# A nanobody against a bacterial (p)ppGpp synthetase/hydrolase

Target sequence: MRERQSERLITADWGRPRDEVFPVDVVVESMDRQGLLRDISEVFSREKINVTAVNTLSKNLQARMAFTLEVHGLDELKRTLALVRDVPGVLSASRR

Starting nanobody (VHH) sequence: DVQLVESGGGLVQPGGSLRLSCAASGDVFRITNIGWYRQAPGKQRELVATIYSGGAKLYADSVKGRFTISRDNAKNTVYLQMNSLRPEDTAVYYCNAMALSGSGYVVDYWGQGTLVTVSS

In silico complex, binder last:
Amino acid sequence: MRERQSERLITADWGRPRDEVFPVDVVVESMDRQGLLRDISEVFSREKINVTAVNTLSKNLQARMAFTLEVHGLDELKRTLALVRDVPGVLSASRR
Amino acid sequence: DVQLVESGGGLVQPGGSLRLSCAASGDVFRITNIGWYRQAPGKQRELVATIYSGGAKLYADSVKGRFTISRDNAKNTVYLQMNSLRPEDTAVYYCNAMALSGSGYVVDYWGQGTLVTVSS
């Protein structure tokens, strides 16, 4: 189901050819605020980024989140990180 | 459109357990994550747990180690197993699905809510 679901959960409306995806670890550092994780997840949803792992730690109003994302290439990664950096409260987002 | 139907709420004593279910139907191919939010009286709705289509599971710090999110893909159903319940877990629990619409917008779909009360 996961393998089938991954491909079928990507919207068919775009007709995107199935290309190789590459797992990339990214680290997001942010203030720990209400709704932060939801807002970051919205970026991943909008950009059609498959998230395969998450590890988060919140401490003293700050958060560090490690995501494993599947991207088609560096341009998609750069765009996604830029959008995450624009989420209010995010301090940094970078490839690990 | 996606439809979400929750079940499994109720009254339990502190230390008890409940399992919530959320059955999804409709355009489920567009869902990028399904999970649970909760809202206690006078508080903002907060994320409890979500599972991404890619398999990642995200938990609020307040529930880590006590709650487990899982899914049954054959039934398009997501479960929240809630163990070691505390009075502060008392809230209406809402199933939420994030989906990408055909118009390119992210849309949140919400269930009706199911009440969980943790009280002596």

The target is a bifunctional (p)ppGpp synthetase/guanosine-3',5'-bis(diphosphate) 3'-pyrophosphohydrolase from Betaproteobacteria, and the sequence may represent just one domain. Its site combines a helical face (L37, R38, S41, E42, S45, R46), strand residues (T52, A53, V54, T56, K59, M65) and loop residues (Q34, K48, N50, V51).

Residues are numbered sequentially along each chain, not by an antibody scheme. All structures and effects on binding are computed predictions, with no experimental measurements behind them.

## The three CDR loops

Binder V107, in CDR3, has no lasting contact with the target. What does V107P do?

This design is expected to be a much weaker binder than the starting one, and it cannot be placed reliably on the target. Proline restricts the backbone and removes an amide hydrogen, so it may disturb the binder's neighboring V106 and D108, which both touch the target helix.

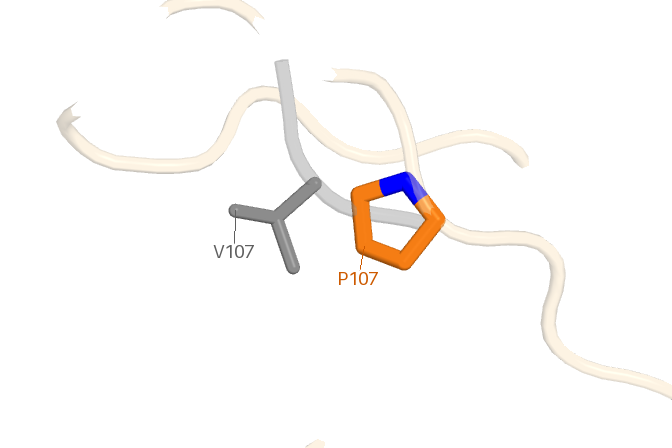
V107P, with the old side chain gray and the new one orange; target residues, blue in other close-ups, are too distant to be drawn. The close-ups each come from a single predicted structure, whose polar contacts are dashed; only those that persist from model to model count as bonds in the text.

In CDR2, binder Y52 hydrogen-bonds to target S41 and rests against S41 and V51. How does Y52R fare?

Binding is predicted to be severely impaired, and no dependable arrangement of the complex emerges. Arginine can donate hydrogen bonds, but its flexible, charged chain probably cannot replace the packing of a flat ring.

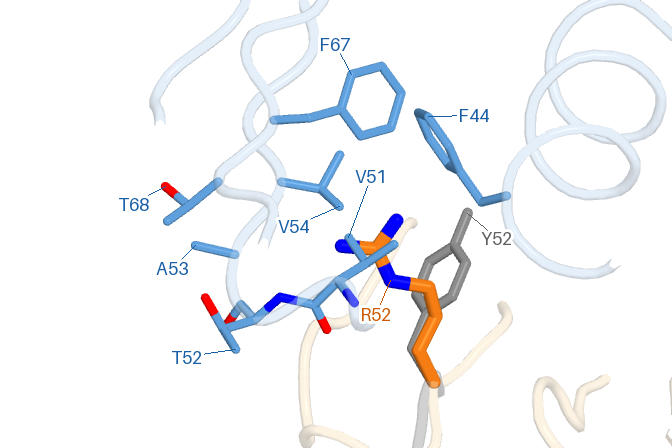
Y52R laid onto the earlier design's pose, with target residues including V51, T52, A53 and V54.

Binder F29, in CDR1, lies against target R8. What follows from F29L?

The change is predicted to improve binding, and it is carried forward in the best design so far. L29 only grazes target W14, and the nanobody shifts, losing the contact of its L47 with target L37 and the hydrogen bond from its D61 to target S58. These contacts do not explain the gain, though removing the ring may let the binder settle differently.

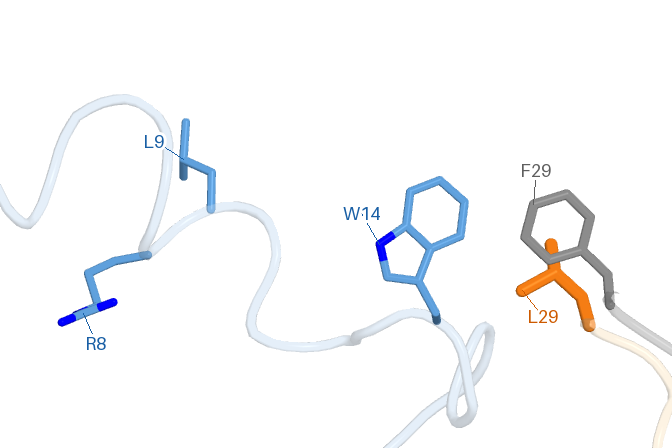
F29L with target R8, L9 and W14.

## CDR2 and the contacts along the helix

Binder A56, in CDR2, sits against target V51, T52, A53 and V54. What is the effect of A56M?

It is predicted to be highly damaging relative to the best design so far, leaving the binder's position uncertain. Alanine probably fits where the loop approaches the target strand too closely to admit methionine.

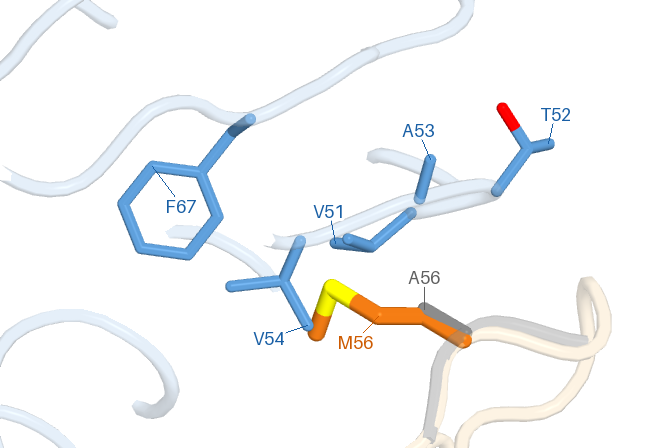
A56M laid onto the earlier design's pose, with target V51, T52, A53, V54 and F67.

Binder Y52 still hydrogen-bonds to target S41 and touches V51. What happens with Y52N?

A far weaker binder is expected, with no trustworthy placement on the target. Asparagine is polar but probably too short to span helix and loop as tyrosine does.

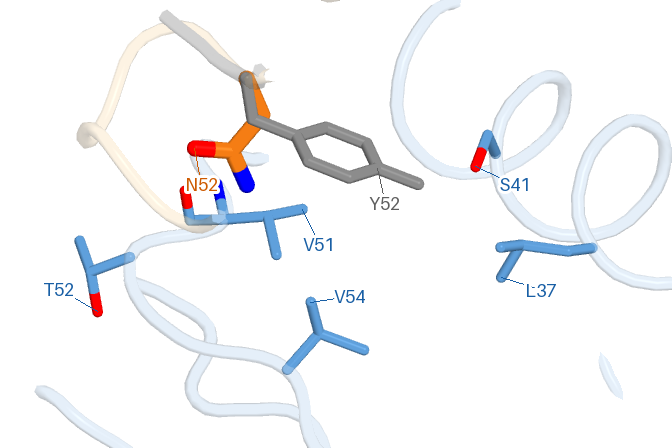
Y52N laid onto the earlier design's pose, with target L37, S41, V51, T52 and V54.

In CDR1, binder T32 touches target S45 and hydrogen-bonds to it. How does T32I compare?

The change is predicted to impair binding greatly, and the complex has no well-defined arrangement. Isoleucine keeps threonine's branching but is larger and lacks the hydroxyl, so the lost hydrogen bond is a likely cause.

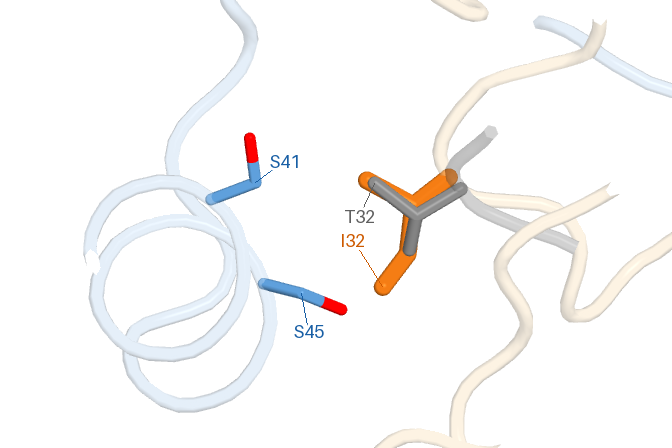
T32I with target S41 and S45.

Binder D108, in CDR3, forms a salt bridge with target R38. What does D108A do?

Predicted binding falls sharply, and the nanobody has no reliable docking position. Alanine has no negative charge to pair with the arginine, which probably accounts for the loss.

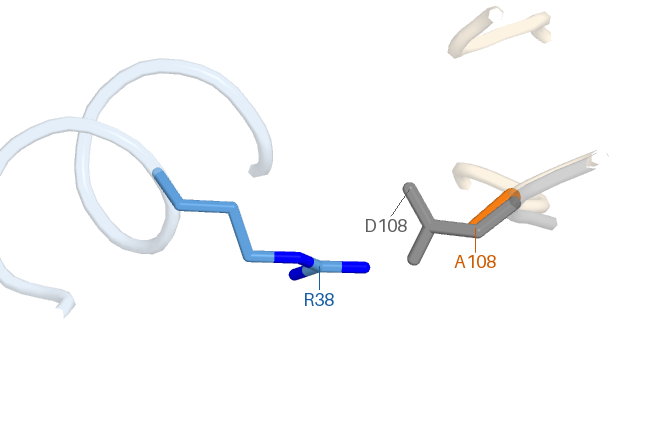
D108A laid onto the earlier design's pose, with target R38.

In the best design so far, binder S53 in CDR2 hydrogen-bonds to target N50. What comes of S53H?

This design is expected to be a much weaker binder. H53 merely brushes N50, the nanobody shifts, and binder L47 regains contact with target L37. The bulkier ring probably cannot reproduce serine's close hydrogen bond.

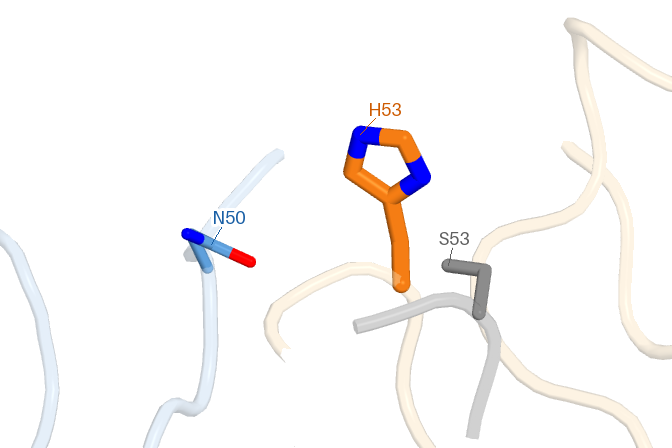
S53H with target N50.

## CDR3 at the end of the helix

Binder V106, in CDR3, lies across target E42, S45 and R46. How does V106N turn out?

It is predicted to be very damaging, and no convincing bound position is found. Although these target residues are polar, their side-chain carbons offer a packing surface that may suit compact, branched valine better than an amide.

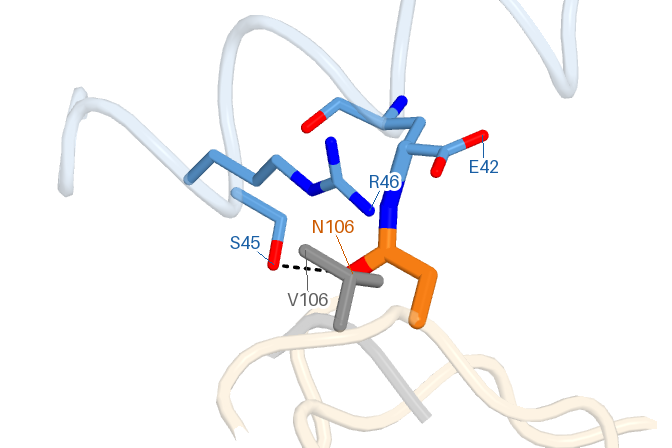
V106N with target E42, S45 and R46.

Binder L100, also in CDR3, leans on target K48. What is the result of L100W?

The change is predicted to impair binding. W100 touches target R46 and K48 and hydrogen-bonds to the R46 backbone. Binder Y37 gains packing and a hydrogen bond with target R38, and binder L47 meets target L37, but binder L58 loses target V54. The added contacts do not explain the decline; accommodating the large ring may worsen the fit elsewhere.

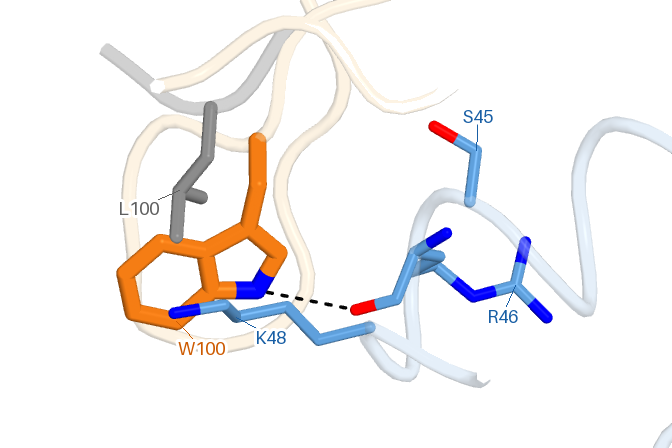
L100W with target S45, R46 and K48, the old binder laid onto the new pose.

With binder V106 still against target E42, S45 and R46, what does V106T do?

It is predicted to be tolerated, with binding about the same, and is not carried forward. T106 keeps only the E42 contact. Binder Y37 and L47 meet target R38 and L37, respectively, while binder D61 nears the like-charged target D32. Given the asparagine result, valine's branched shape, which threonine shares, may matter more than being wholly nonpolar.

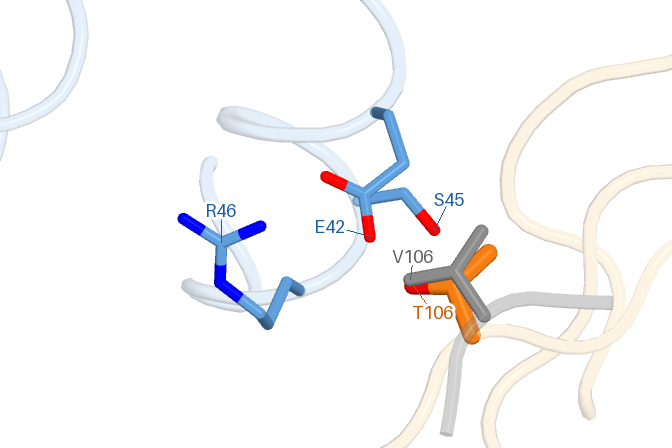
V106T with target E42, S45 and R46.

## The helix face and adjoining strands

Binder N33, in CDR1, makes only glancing contact with target S41. How does N33V fare?

A stronger binder is expected, and this becomes the best design so far, carrying F29L + N33V. The nanobody shifts, and V33 lightly touches target S41 and S45. Such faint contacts explain little, but valine may help shape the loop or cost less to shield from water than an amide.

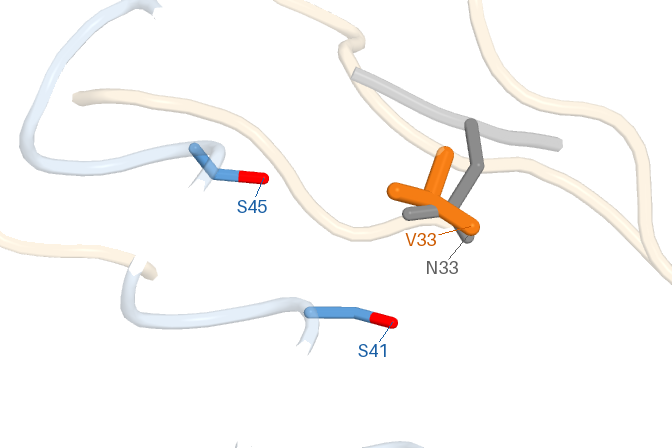
N33V with target S41 and S45.

In CDR2, binder L58 nestles against target L37 and V54. What follows from L58Y?

The change is predicted to be advantageous, so the best design so far now carries F29L + N33V + L58Y. Y58 keeps target L37 and contacts M65 in place of V54. Its longer, broader side chain probably covers this nonpolar patch between helix and strand better.

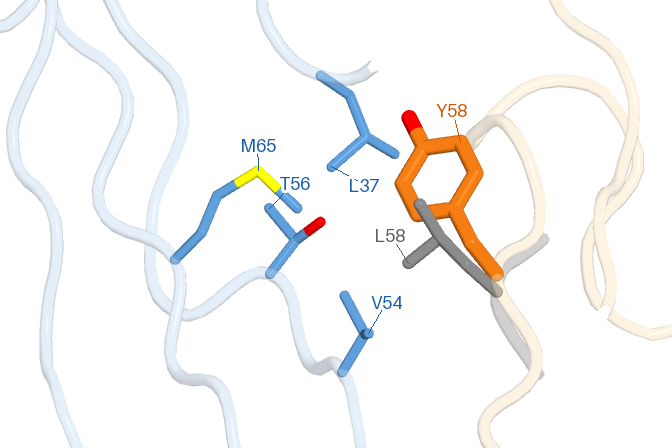
L58Y with target L37, V54, T56 and M65.

Binder D108 retains its salt bridge with target R38 in this design. What happens with D108I?

Binding is predicted to be far weaker, and the binder's placement becomes unreliable. Neither small alanine nor larger isoleucine substitutes for aspartate, which suggests that its charge is what counts.

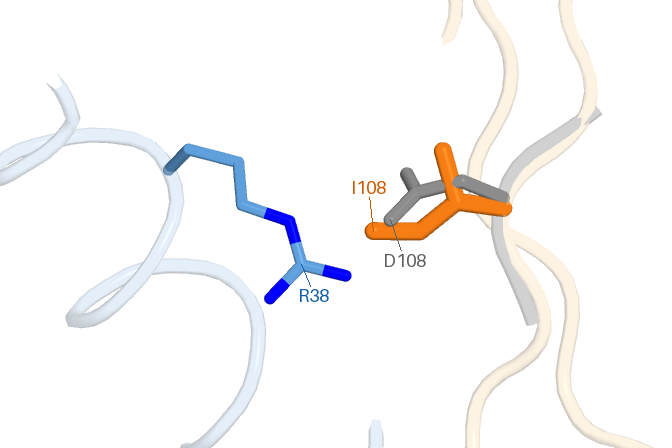
D108I laid onto the earlier design's pose, with target R38.

Binder Y52 now touches target V54 as well as S41 and V51, and still hydrogen-bonds to S41. What is the effect of Y52D?

It is predicted to be severely damaging, with no credible model of the complex. Aspartate would put a charge near the target's valines, but neutral asparagine also fares badly, so loss of the hydroxyl-bearing ring is the likelier explanation for all three replacements.

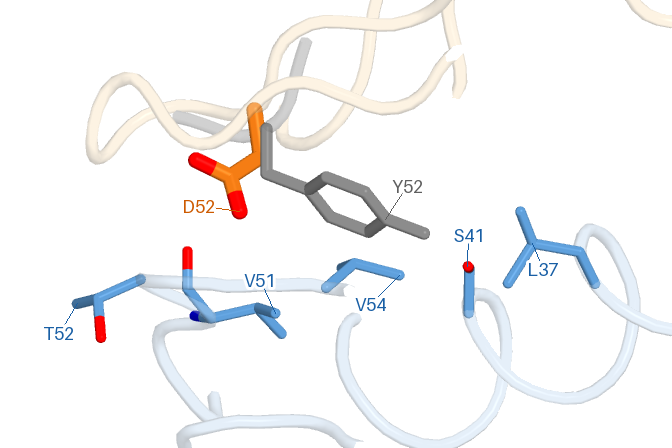
Y52D laid onto the earlier design's pose, with target L37, S41, V51, T52 and V54.

## The CDR1 side of the interface

In the best design so far, binder L29 has no persistent target contact. How does L29S compare?

Predicted binding is essentially unchanged, and leucine stays. S29 likewise finds no steady partner, although binder L47 gains contact with target L37. The position seems to lie outside the working interface.

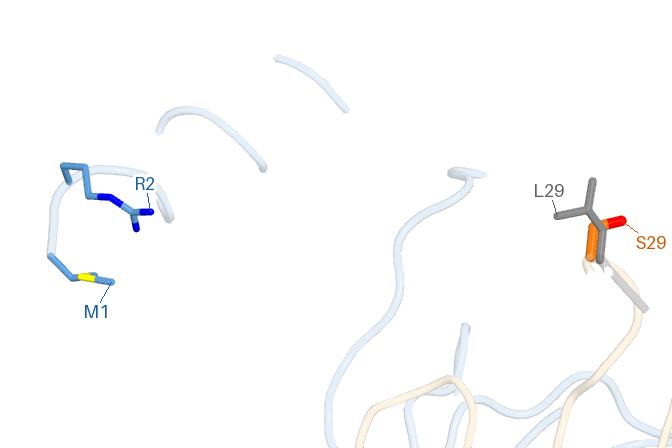
L29S with target M1 and R2.

Starting from the same unengaged binder L29, what does L29M do?

Methionine is predicted to be tolerated without benefit, so it is not kept. It makes no stable contact either. With leucine, serine and methionine performing alike, the earlier gain from F29L probably comes from removing phenylalanine.

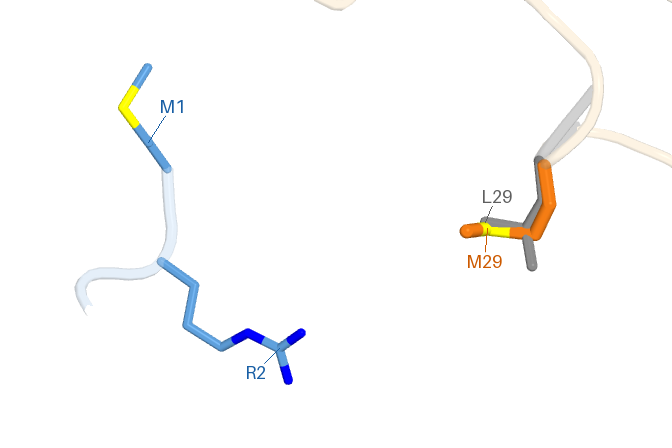
L29M with target M1 and R2.

Binder T32 still touches and hydrogen-bonds to target S45. How does T32A turn out?

This design is expected to be a far weaker binder, and its position on the target is unresolved. Smaller alanine and larger isoleucine both lack threonine's hydroxyl, pointing to the hydrogen bond as the likely need.

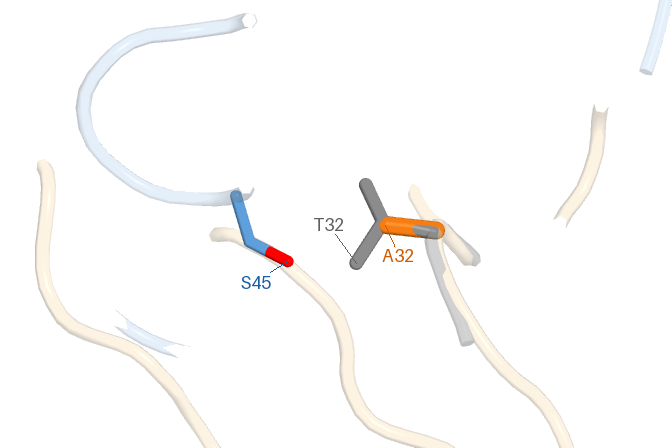
T32A laid onto the earlier design's pose, with target S45.

## The whole interface

The best design overall carries F29L + N33V + L58Y. It is expected to be a much stronger binder than the starting nanobody, and its interface is modelled with confidence.

Its sequence: DVQLVESGGGLVQPGGSLRLSCAASGDVLRITVIGWYRQAPGKQRELVATIYSGGAKYYADSVKGRFTISRDNAKNTVYLQMNSLRPEDTAVYYCNAMALSGSGYVVDYWGQGTLVTVSS

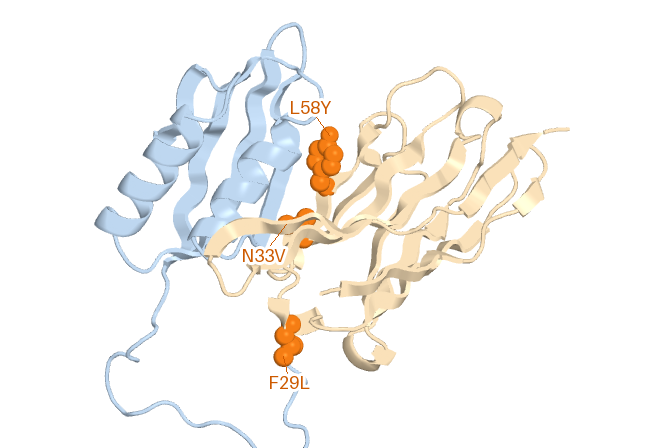
The whole final complex, with the target pale blue, the binder pale orange and the side chains changed by F29L + N33V + L58Y as orange spheres.

The predictions favor a binder that meets the target helix with specific polar partners: the T32 hydroxyl for target S45, the Y52 ring and hydroxyl for target S41 and nearby valines, and the D108 charge for target R38. They also favor tyrosine at binder position 58 against target L37 and M65, valine at binder position 33, and a small branched residue, valine or threonine, at 106. Binder Q44, R45, G54 and M98 also make contacts, but their preferences are untested.

On the binder, the predictions argue against extra bulk at S53 and A56, tryptophan at 100, asparagine at 106 and proline at 107. Position 29 accepts leucine, serine or methionine, while phenylalanine appears less suitable. Above all, they favor keeping T32, Y52 and D108, where every replacement tried is predicted to weaken binding greatly.